The target was the bacterial large ribosomal subunit protein uL29.

Target sequence: MKLTAKELREFTDKELEQKLYELKEELFNLNFRKVTSHLEDTSVIKKTKKNIARVLTVMRERELEEVNSEKE

Starting nanobody, numbered sequentially along the chain: QVQLQESGGGLVQAGGSLRLSCKASGITLSSVDTTWYRQAPGKERELVALISSSGSTMTVDSVKGRFTISRDNVQNTVYLEMNNLKPEDTAVYYCNAGDLITGEEYWGQGTQVTVSS

This is the structural model for those sequences.
Amino acid sequence: MKLTAKELREFTDKELEQKLYELKEELFNLNFRKVTSHLEDTSVIKKTKKNIARVLTVMRERELEEVNSEKE
Amino acid sequence: QVQLQESGGGLVQAGGSLRLSCKASGITLSSVDTTWYRQAPGKERELVALISSSGSTMTVDSVKGRFTISRDNVQNTVYLEMNNLKPEDTAVYYCNAGDLITGEEYWGQGTQVTVSS
Repeated sequence: MKLTAKELREFTDKELEQKLYELKEELFNLNFRKVTSHLEDTSVIKKTKKNIARVLTVMRERELEEVNSEKE
Repeated sequence: QVQLQESGGGLVQAGGSLRLSCKASGITLSSVDTTWYRQAPGKERELVALISSSGSTMTVDSVKGRFTISRDNVQNTVYLEMNNLKPEDTAVYYCNAGDLITGEEYWGQGTQVTVSS
């Protein structure tokens, strides 16, 4: 599943945390299948890591916005 | 410095039970994935069981129903409870702590498990 930063920016903080949890669980399962030779297409691991990176980027953007607002 | 120390190995009769421990310092096991591997003489190291940071577990088919992985967050320790042990389970068992996103990983020194027939 492809996640865009635009879609993720519409998530609440709690929804972002839940999505990160789900993606980490997916990566965990994919790695298990890879290590036990039950995963034929390893490109899904890269896609999952990219989705995790997108979620982390949006979460980081919100942290920076929060810090800047408090300084104002 | 990260350290992982395995313990609980030993000599046991077939059908017996052991509980292995992997105690960590310098890293919080609830923040990473923890994996038990084993390596028998002359064989490649193989995955046995793993537990995610959130507590989800997976075990390989050859030990399913016999081995259980768990974590105690207060003691910062991951366990491998091994029941109905067989001679083919004889190996050095290693604990691995790692982050699949960053590629960071750490290994313990291993603990010997010997199952006699």

All structures and binding effects described here were computed by a structure prediction model, not measured in a laboratory.

## Mutant 1: positions 51 and 100

With I51→A and L100→R, predicted binding strength seemed lower than for the starting design, which remained the reference. The binder's I51, in CDR2, had only grazed target F28. Its L100, in CDR3, had packed against target L27 and N31 and made a backbone hydrogen bond to target K49. The mutant could not be placed reliably, and the two substitutions could not be judged separately.

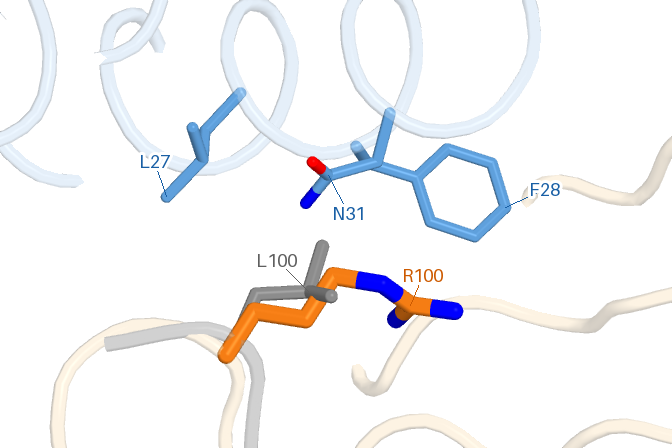
L100→R beside target L27, F28 and N31, with the old side chain in gray, the new one in orange and target residues in blue. In every panel, a dashed line is a polar contact in that particular model; the text counts only contacts that most of the models share.

## Mutant 2: positions 50 and 100

After L50→K and L100→T, modelled binding deteriorated. The binder's L50, in CDR2, had rested on target F28 and F32, so both substitutions removed a leucine from the interface. No dependable pose emerged. A charged lysine and a short, polar threonine may have covered these largely nonpolar surfaces poorly.

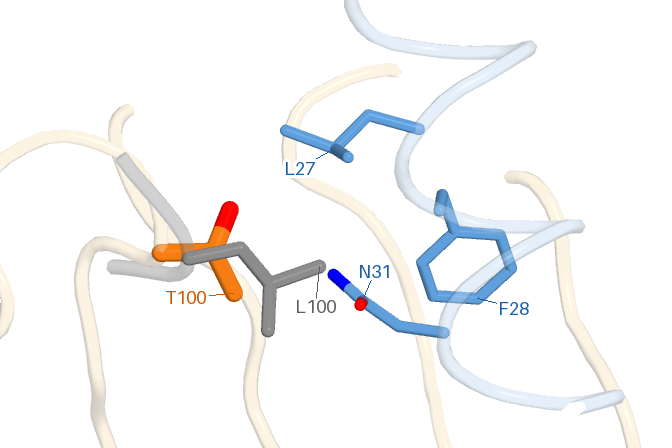
L100→T with target L27, F28 and N31.

## Mutant 3: position 101

The binder bearing I101→Y outperformed the reference in the prediction and took its place. In CDR3, isoleucine had touched target K24 and I52. Tyrosine gave up K24, kept I52 and reached target K49 and L56. Its longer, flatter side chain probably covered more of this helical surface, where even a lysine offers a hydrocarbon stem to pack against.

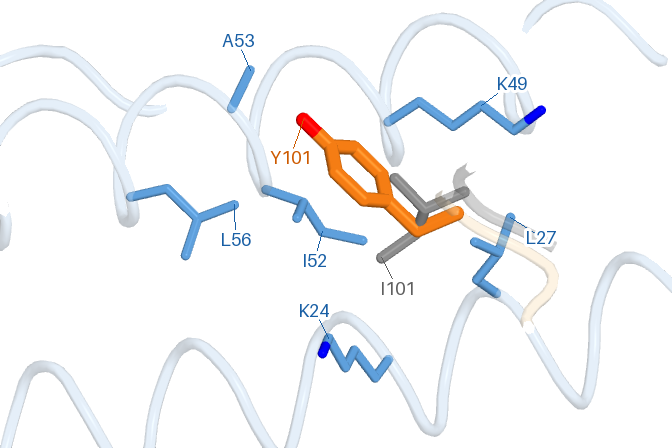
I101→Y among target K24, K49, I52 and L56.

## Mutant 4: positions 56 and 100

When S56→D was combined with L100→T, expected binding worsened sharply. The binder's S56, in CDR2, had hydrogen-bonded to target E25, while its L100 lay against target L27, F28 and N31. The mutant's position was uncertain. Aspartate would set a negative charge beside the glutamate, a plausible penalty, but losing the leucine could also have been responsible.

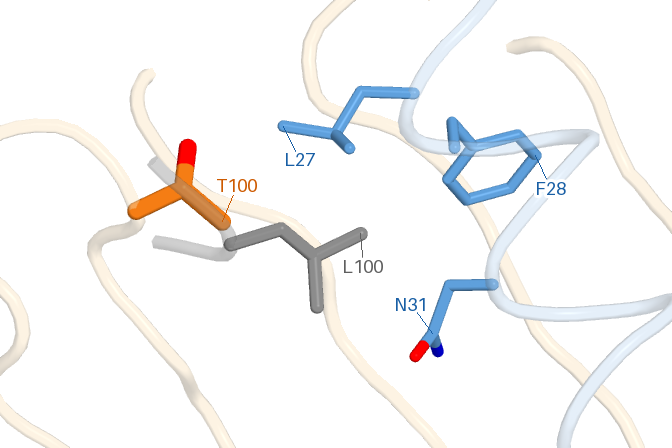
L100→T overlaid on the earlier pose, with target L27, F28 and N31.

## Mutant 5: positions 52 and 101

The mutant carrying S52→F and Y101→K was predicted to perform far worse than the reference. The binder's S52, in CDR2, had hydrogen-bonded to target E25 and packed against F28. Phenylalanine has no side-chain donor for that bond, and lysine at binder position 101 would bring positive charge near target K49. Either might have hurt, but no convincing complex was available to inspect.

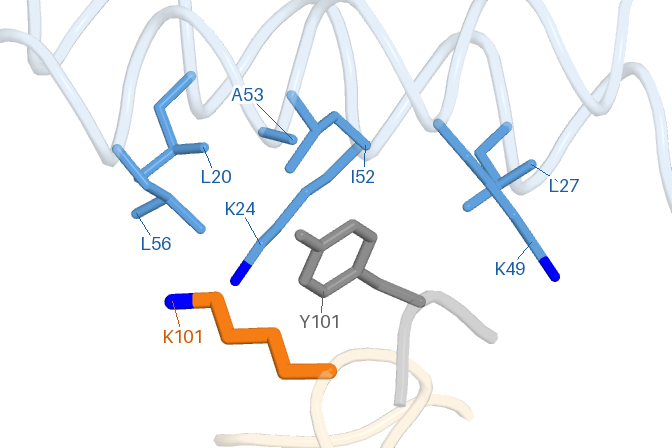
Y101→K overlaid on the earlier pose, with target K49, I52 and L56.

## Mutant 6: positions 33 and 58

Per the model, D33→M with M58→I probably left affinity unaltered, and the reference was kept. At binder position 33, in CDR1, methionine touched target F28 as aspartate had. At position 58, in CDR2, isoleucine preserved the packing on target F28 and F32 but lost N29. Neither the aspartate's charge nor the N29 contact appeared essential, although opposing effects could have cancelled.

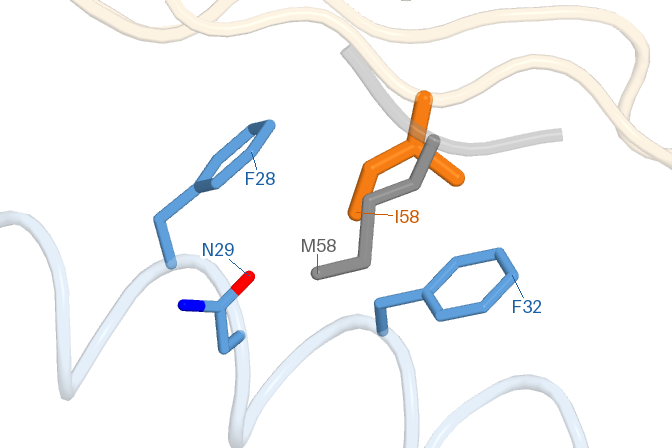
M58→I with target F28, N29 and F32.

## Mutant 7: positions 52 and 58

Predicted binding strength with S52→N and M58→L seemed higher, and this mutant became the reference. Like serine, the binder's N52 hydrogen-bonded to target E25 and packed against F28. Its L58 met target F28, N29 and F32, as methionine had, while its D33 lost contact with F28. These contacts did not explain the gain. An amide may have suited the glutamate better, or the less flexible leucine may have cost less to immobilize.

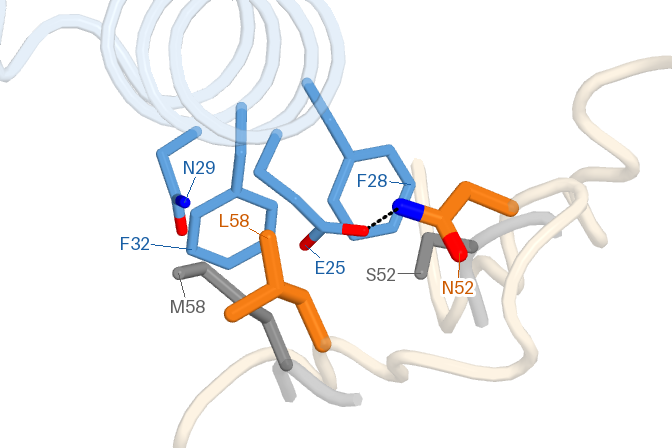
S52→N and M58→L with target E25, F28, N29 and F32.

## Mutant 8: position 59

Computed binding after T59→I remained comparable, and the substitution was not retained. Both side chains at this CDR2 position merely brushed target F32, so the added hydrophobicity presumably had little to act on.

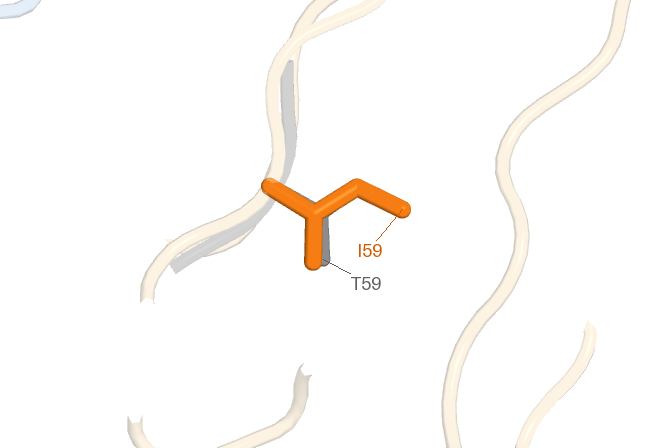
T59→I, with no target residue near enough to be drawn.

## Mutant 9: positions 57 and 100

The binder bearing T57→D and L100→R fell far short of the reference in the prediction. Its T57, in CDR2, had scarcely reached target F28, whereas its L100 had engaged target L27, F28, N31 and K49. The model settled on no trustworthy arrangement. The leucine's larger role made its loss the likelier cause, though the aspartate could not be excluded.

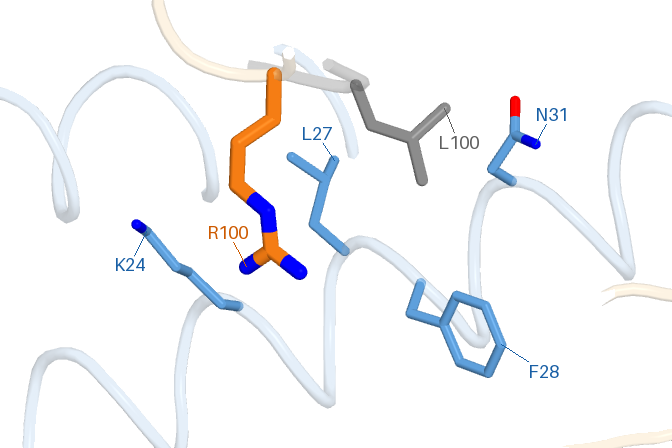
L100→R overlaid on the earlier pose, with target K24, L27, F28 and N31.

## Mutant 10: position 100

With L100→Y alone, predicted binding worsened greatly. Leucine had fitted against target L27, F28 and N31, while the tyrosine mutant had no well-defined binding mode. This site apparently required a particular shape as well as nonpolar surface, and a long, rigid ring may not have fitted.

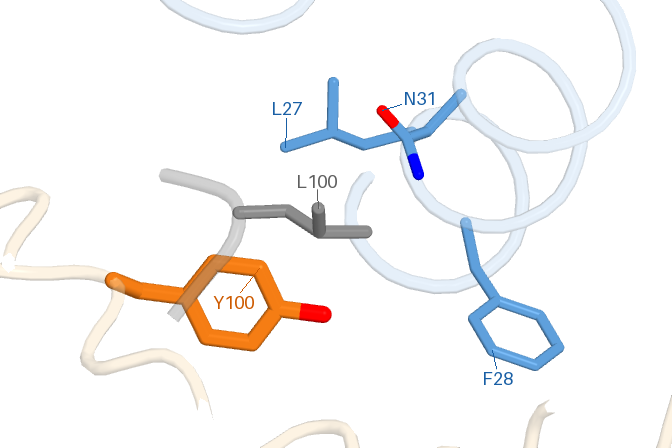
L100→Y overlaid on the earlier pose, with target L27, F28 and N31.

## Mutant 11: positions 52 and 58

The mutant with N52→T and L58→M was expected to perform much worse than the reference. The hydrogen bond from binder N52 to target E25 and the packing of binder L58 could no longer be traced in a reliable model. Methionine had been tolerated at position 58 earlier, so suspicion fell on threonine, whose branch near the backbone might have hindered the bond. It was not tested alone.

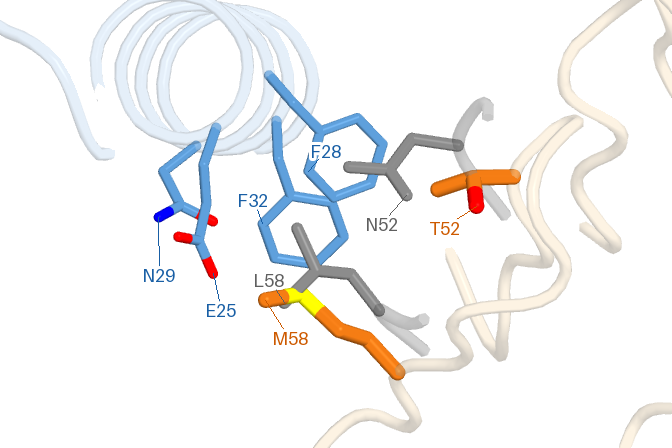
N52→T and L58→M with target E25, F28, N29 and F32.

## Mutant 12: position 59

According to the model, T59→L probably did not alter affinity, and the reference stood. Leucine, like threonine and isoleucine, made only glancing contact with target F32. The position seemed too peripheral to discriminate among them.

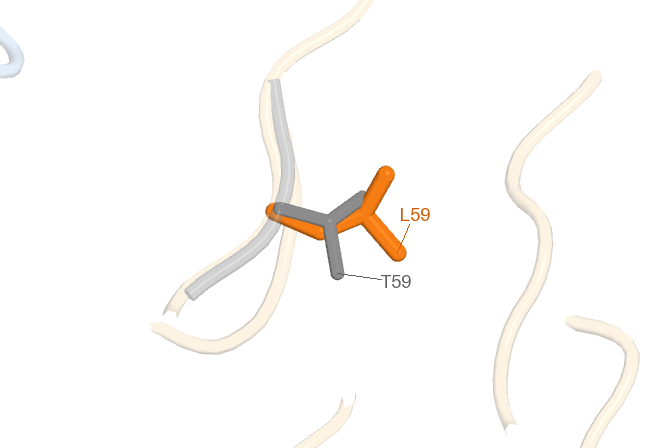
T59→L, with no target residue within drawing range.

## Mutant 13: position 100

Predicted binding strength for L100→R alone seemed far lower than for the reference. No credible pose replaced the one in which leucine had packed against target L27, F28 and N31. Arginine's long, charged side chain was probably ill suited to that site, and it could by itself have accounted for the losses in mutants 1 and 9.

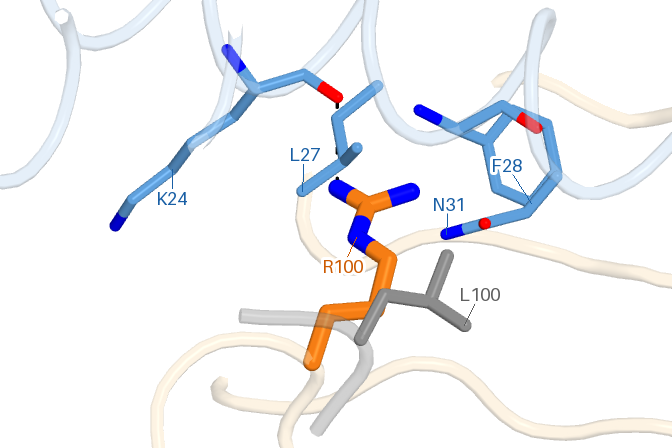
L100→R with target K24, L27, F28 and N31.

## Mutant 14: position 58

After L58→A, modelled binding deteriorated severely. Alanine still touched target F28 and F32 but no longer reached N29. Isoleucine had lost N29 without evident cost in mutant 6, so the better explanation was volume: a methyl group could touch both rings while burying little of either.

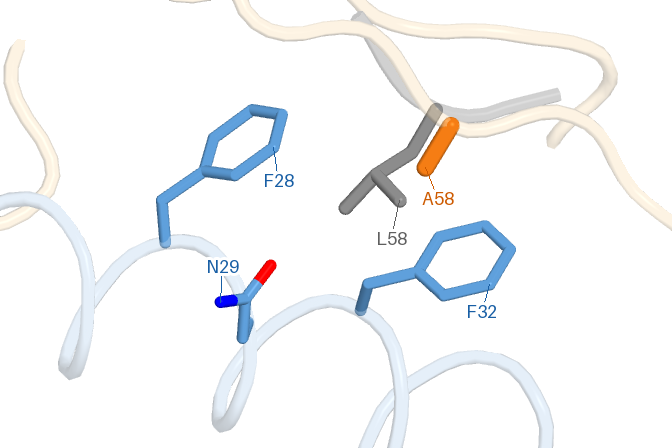
L58→A with target F28, N29 and F32.

## Mutant 15: positions 52 and 101

The binder bearing N52→W and Y101→Q underperformed the reference by a wide predicted margin. Its N52 had bonded to target E25, and its Y101 had spanned target K49, I52, A53 and L56. The mutant's placement was unresolved. Tryptophan may have crowded a small polar site, and glutamine may have offered too little nonpolar surface.

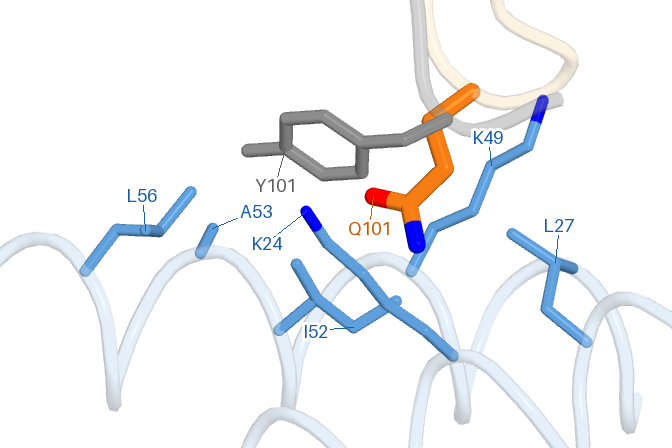
Y101→Q overlaid on the earlier pose, with target K49, I52, A53 and L56.

## Mutant 16: positions 100 and 101

When L100→Y was paired with Y101→F, computed binding worsened markedly. Yet the binder's Y100 kept leucine's partners, including the backbone bond to target K49, and its F101 lost only target A53. The contacts thus explained little. L100→Y had been very damaging alone, so the result could not show whether the hydroxyl of Y101 mattered.

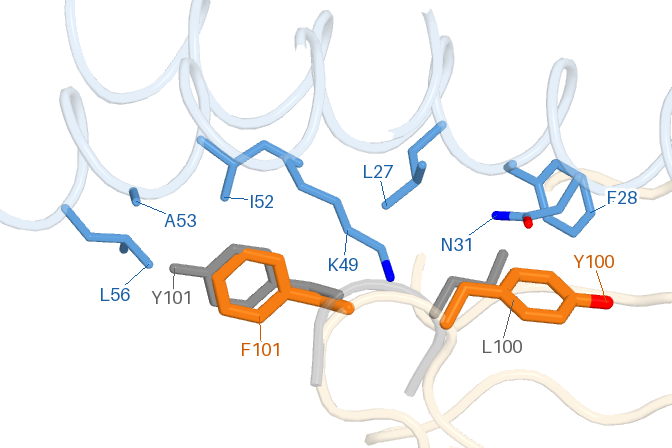
L100→Y and Y101→F with target L27, F28, N31, K49, I52, A53 and L56.

## Mutant 17: position 101

The Y101→T mutant was predicted to perform worse than the reference. Threonine held on to target I52 but lost K49, A53 and L56, and the neighboring binder L100 slipped off target F28. The side chain was probably too short and polar to cover the patch.

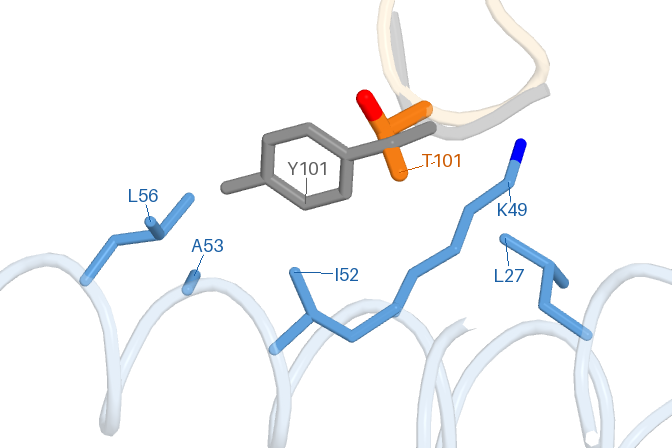
Y101→T with target L27, K49, I52, A53 and L56.

## Mutant 18: positions 31 and 101

Per the model, S31→G with Y101→L probably left affinity about the same, and neither was adopted. Binder position 31, in CDR1, made no lasting contact in either form. Binder L101 kept target K49 and I52, trading A53 and L56 for L27. Target F28 gained contact with binder S56 and lost it with binder L100. An aromatic ring at 101 thus seemed dispensable if another side chain supplied enough nonpolar reach.

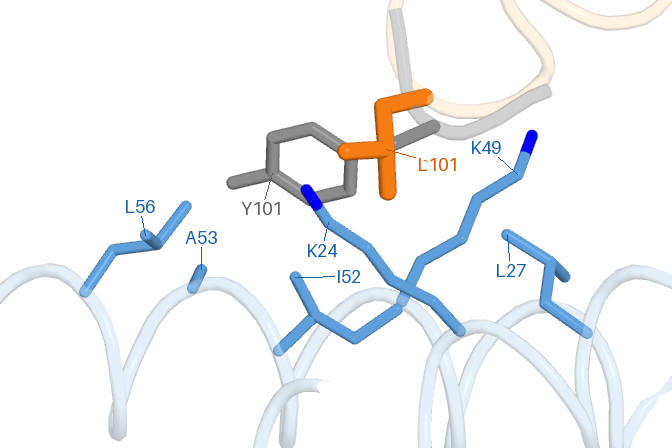
Y101→L with target L27, K49, I52, A53 and L56.

## Mutant 19: positions 50 and 59

With L50→V and T59→I, predicted binding strength seemed higher, and the mutant became the reference. The binder's V50 packed against target F28, as leucine had, and its I59 still only skimmed target F32. Again F28 gained binder S56 and lost binder L100. Since T59→I alone had been neutral, the gain probably came from valine or from the pairing. The smaller side chain may have let CDR2 settle more closely, but the contacts did not establish this.

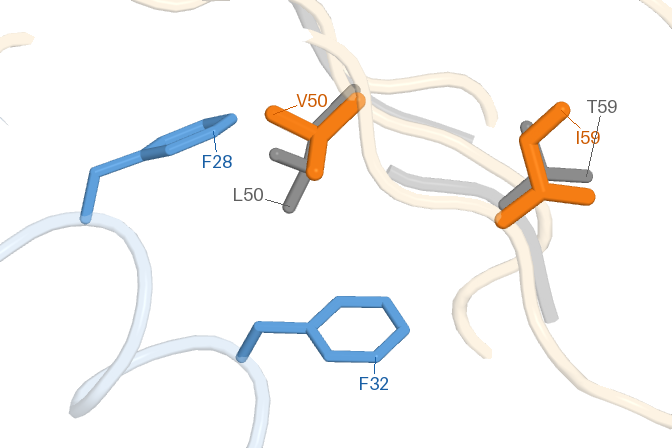
L50→V and T59→I with target F28 and F32.

## What the target favored

The best design overall was mutant 19, carrying L50→V, S52→N, M58→L, T59→I and I101→Y. It was predicted to bind far better than the starting nanobody, with moderate confidence in the modelled interface.

Final sequence: QVQLQESGGGLVQAGGSLRLSCKASGITLSSVDTTWYRQAPGKERELVAVINSSGSTLIVDSVKGRFTISRDNVQNTVYLEMNNLKPEDTAVYYCNAGDLYTGEEYWGQGTQVTVSS

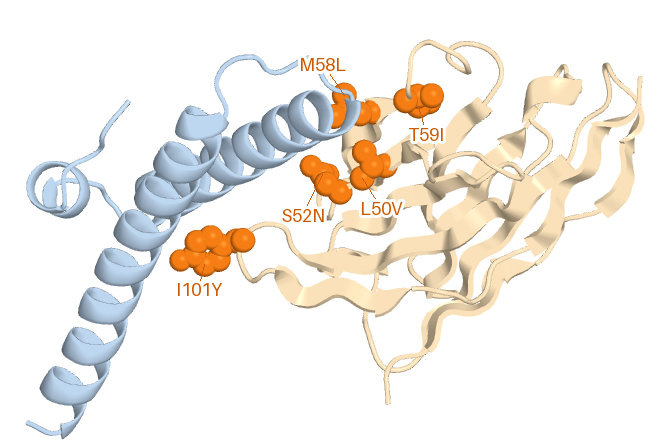
The final complex, with the target in pale blue, the binder in pale orange and side chains that differ from the start as orange spheres.

The predictions favored nonpolar cover for the target's helical face around F28 and F32. In the binder, V50 met F28, the framework residues L47 and V60 met F32, and L58 bridged both rings. Position 58 needed a substantial hydrophobic side chain, whereas position 50 did well with a compact one. Beside this patch, target E25 accepted hydrogen bonds from binder N52, S54 and S56, which suggested keeping small, neutral donors there.

In CDR3, the predictions favored leucine at 100, packed against target L27 and N31 with its backbone bonded to target K49. Binder position 101 called for a large, mostly nonpolar side chain reaching target K49 and I52, with tyrosine the best supported and leucine a plausible alternative. Position 59 was indifferent among the residues tried.

The clearest things to avoid were arginine or tyrosine at binder position 100, alanine at 58 and threonine at 101. On the weaker evidence of paired substitutions, the predictions also disfavored lysine at 50, bulky rings or threonine at 52, aspartate at 56, threonine at 100, and lysine or glutamine at 101.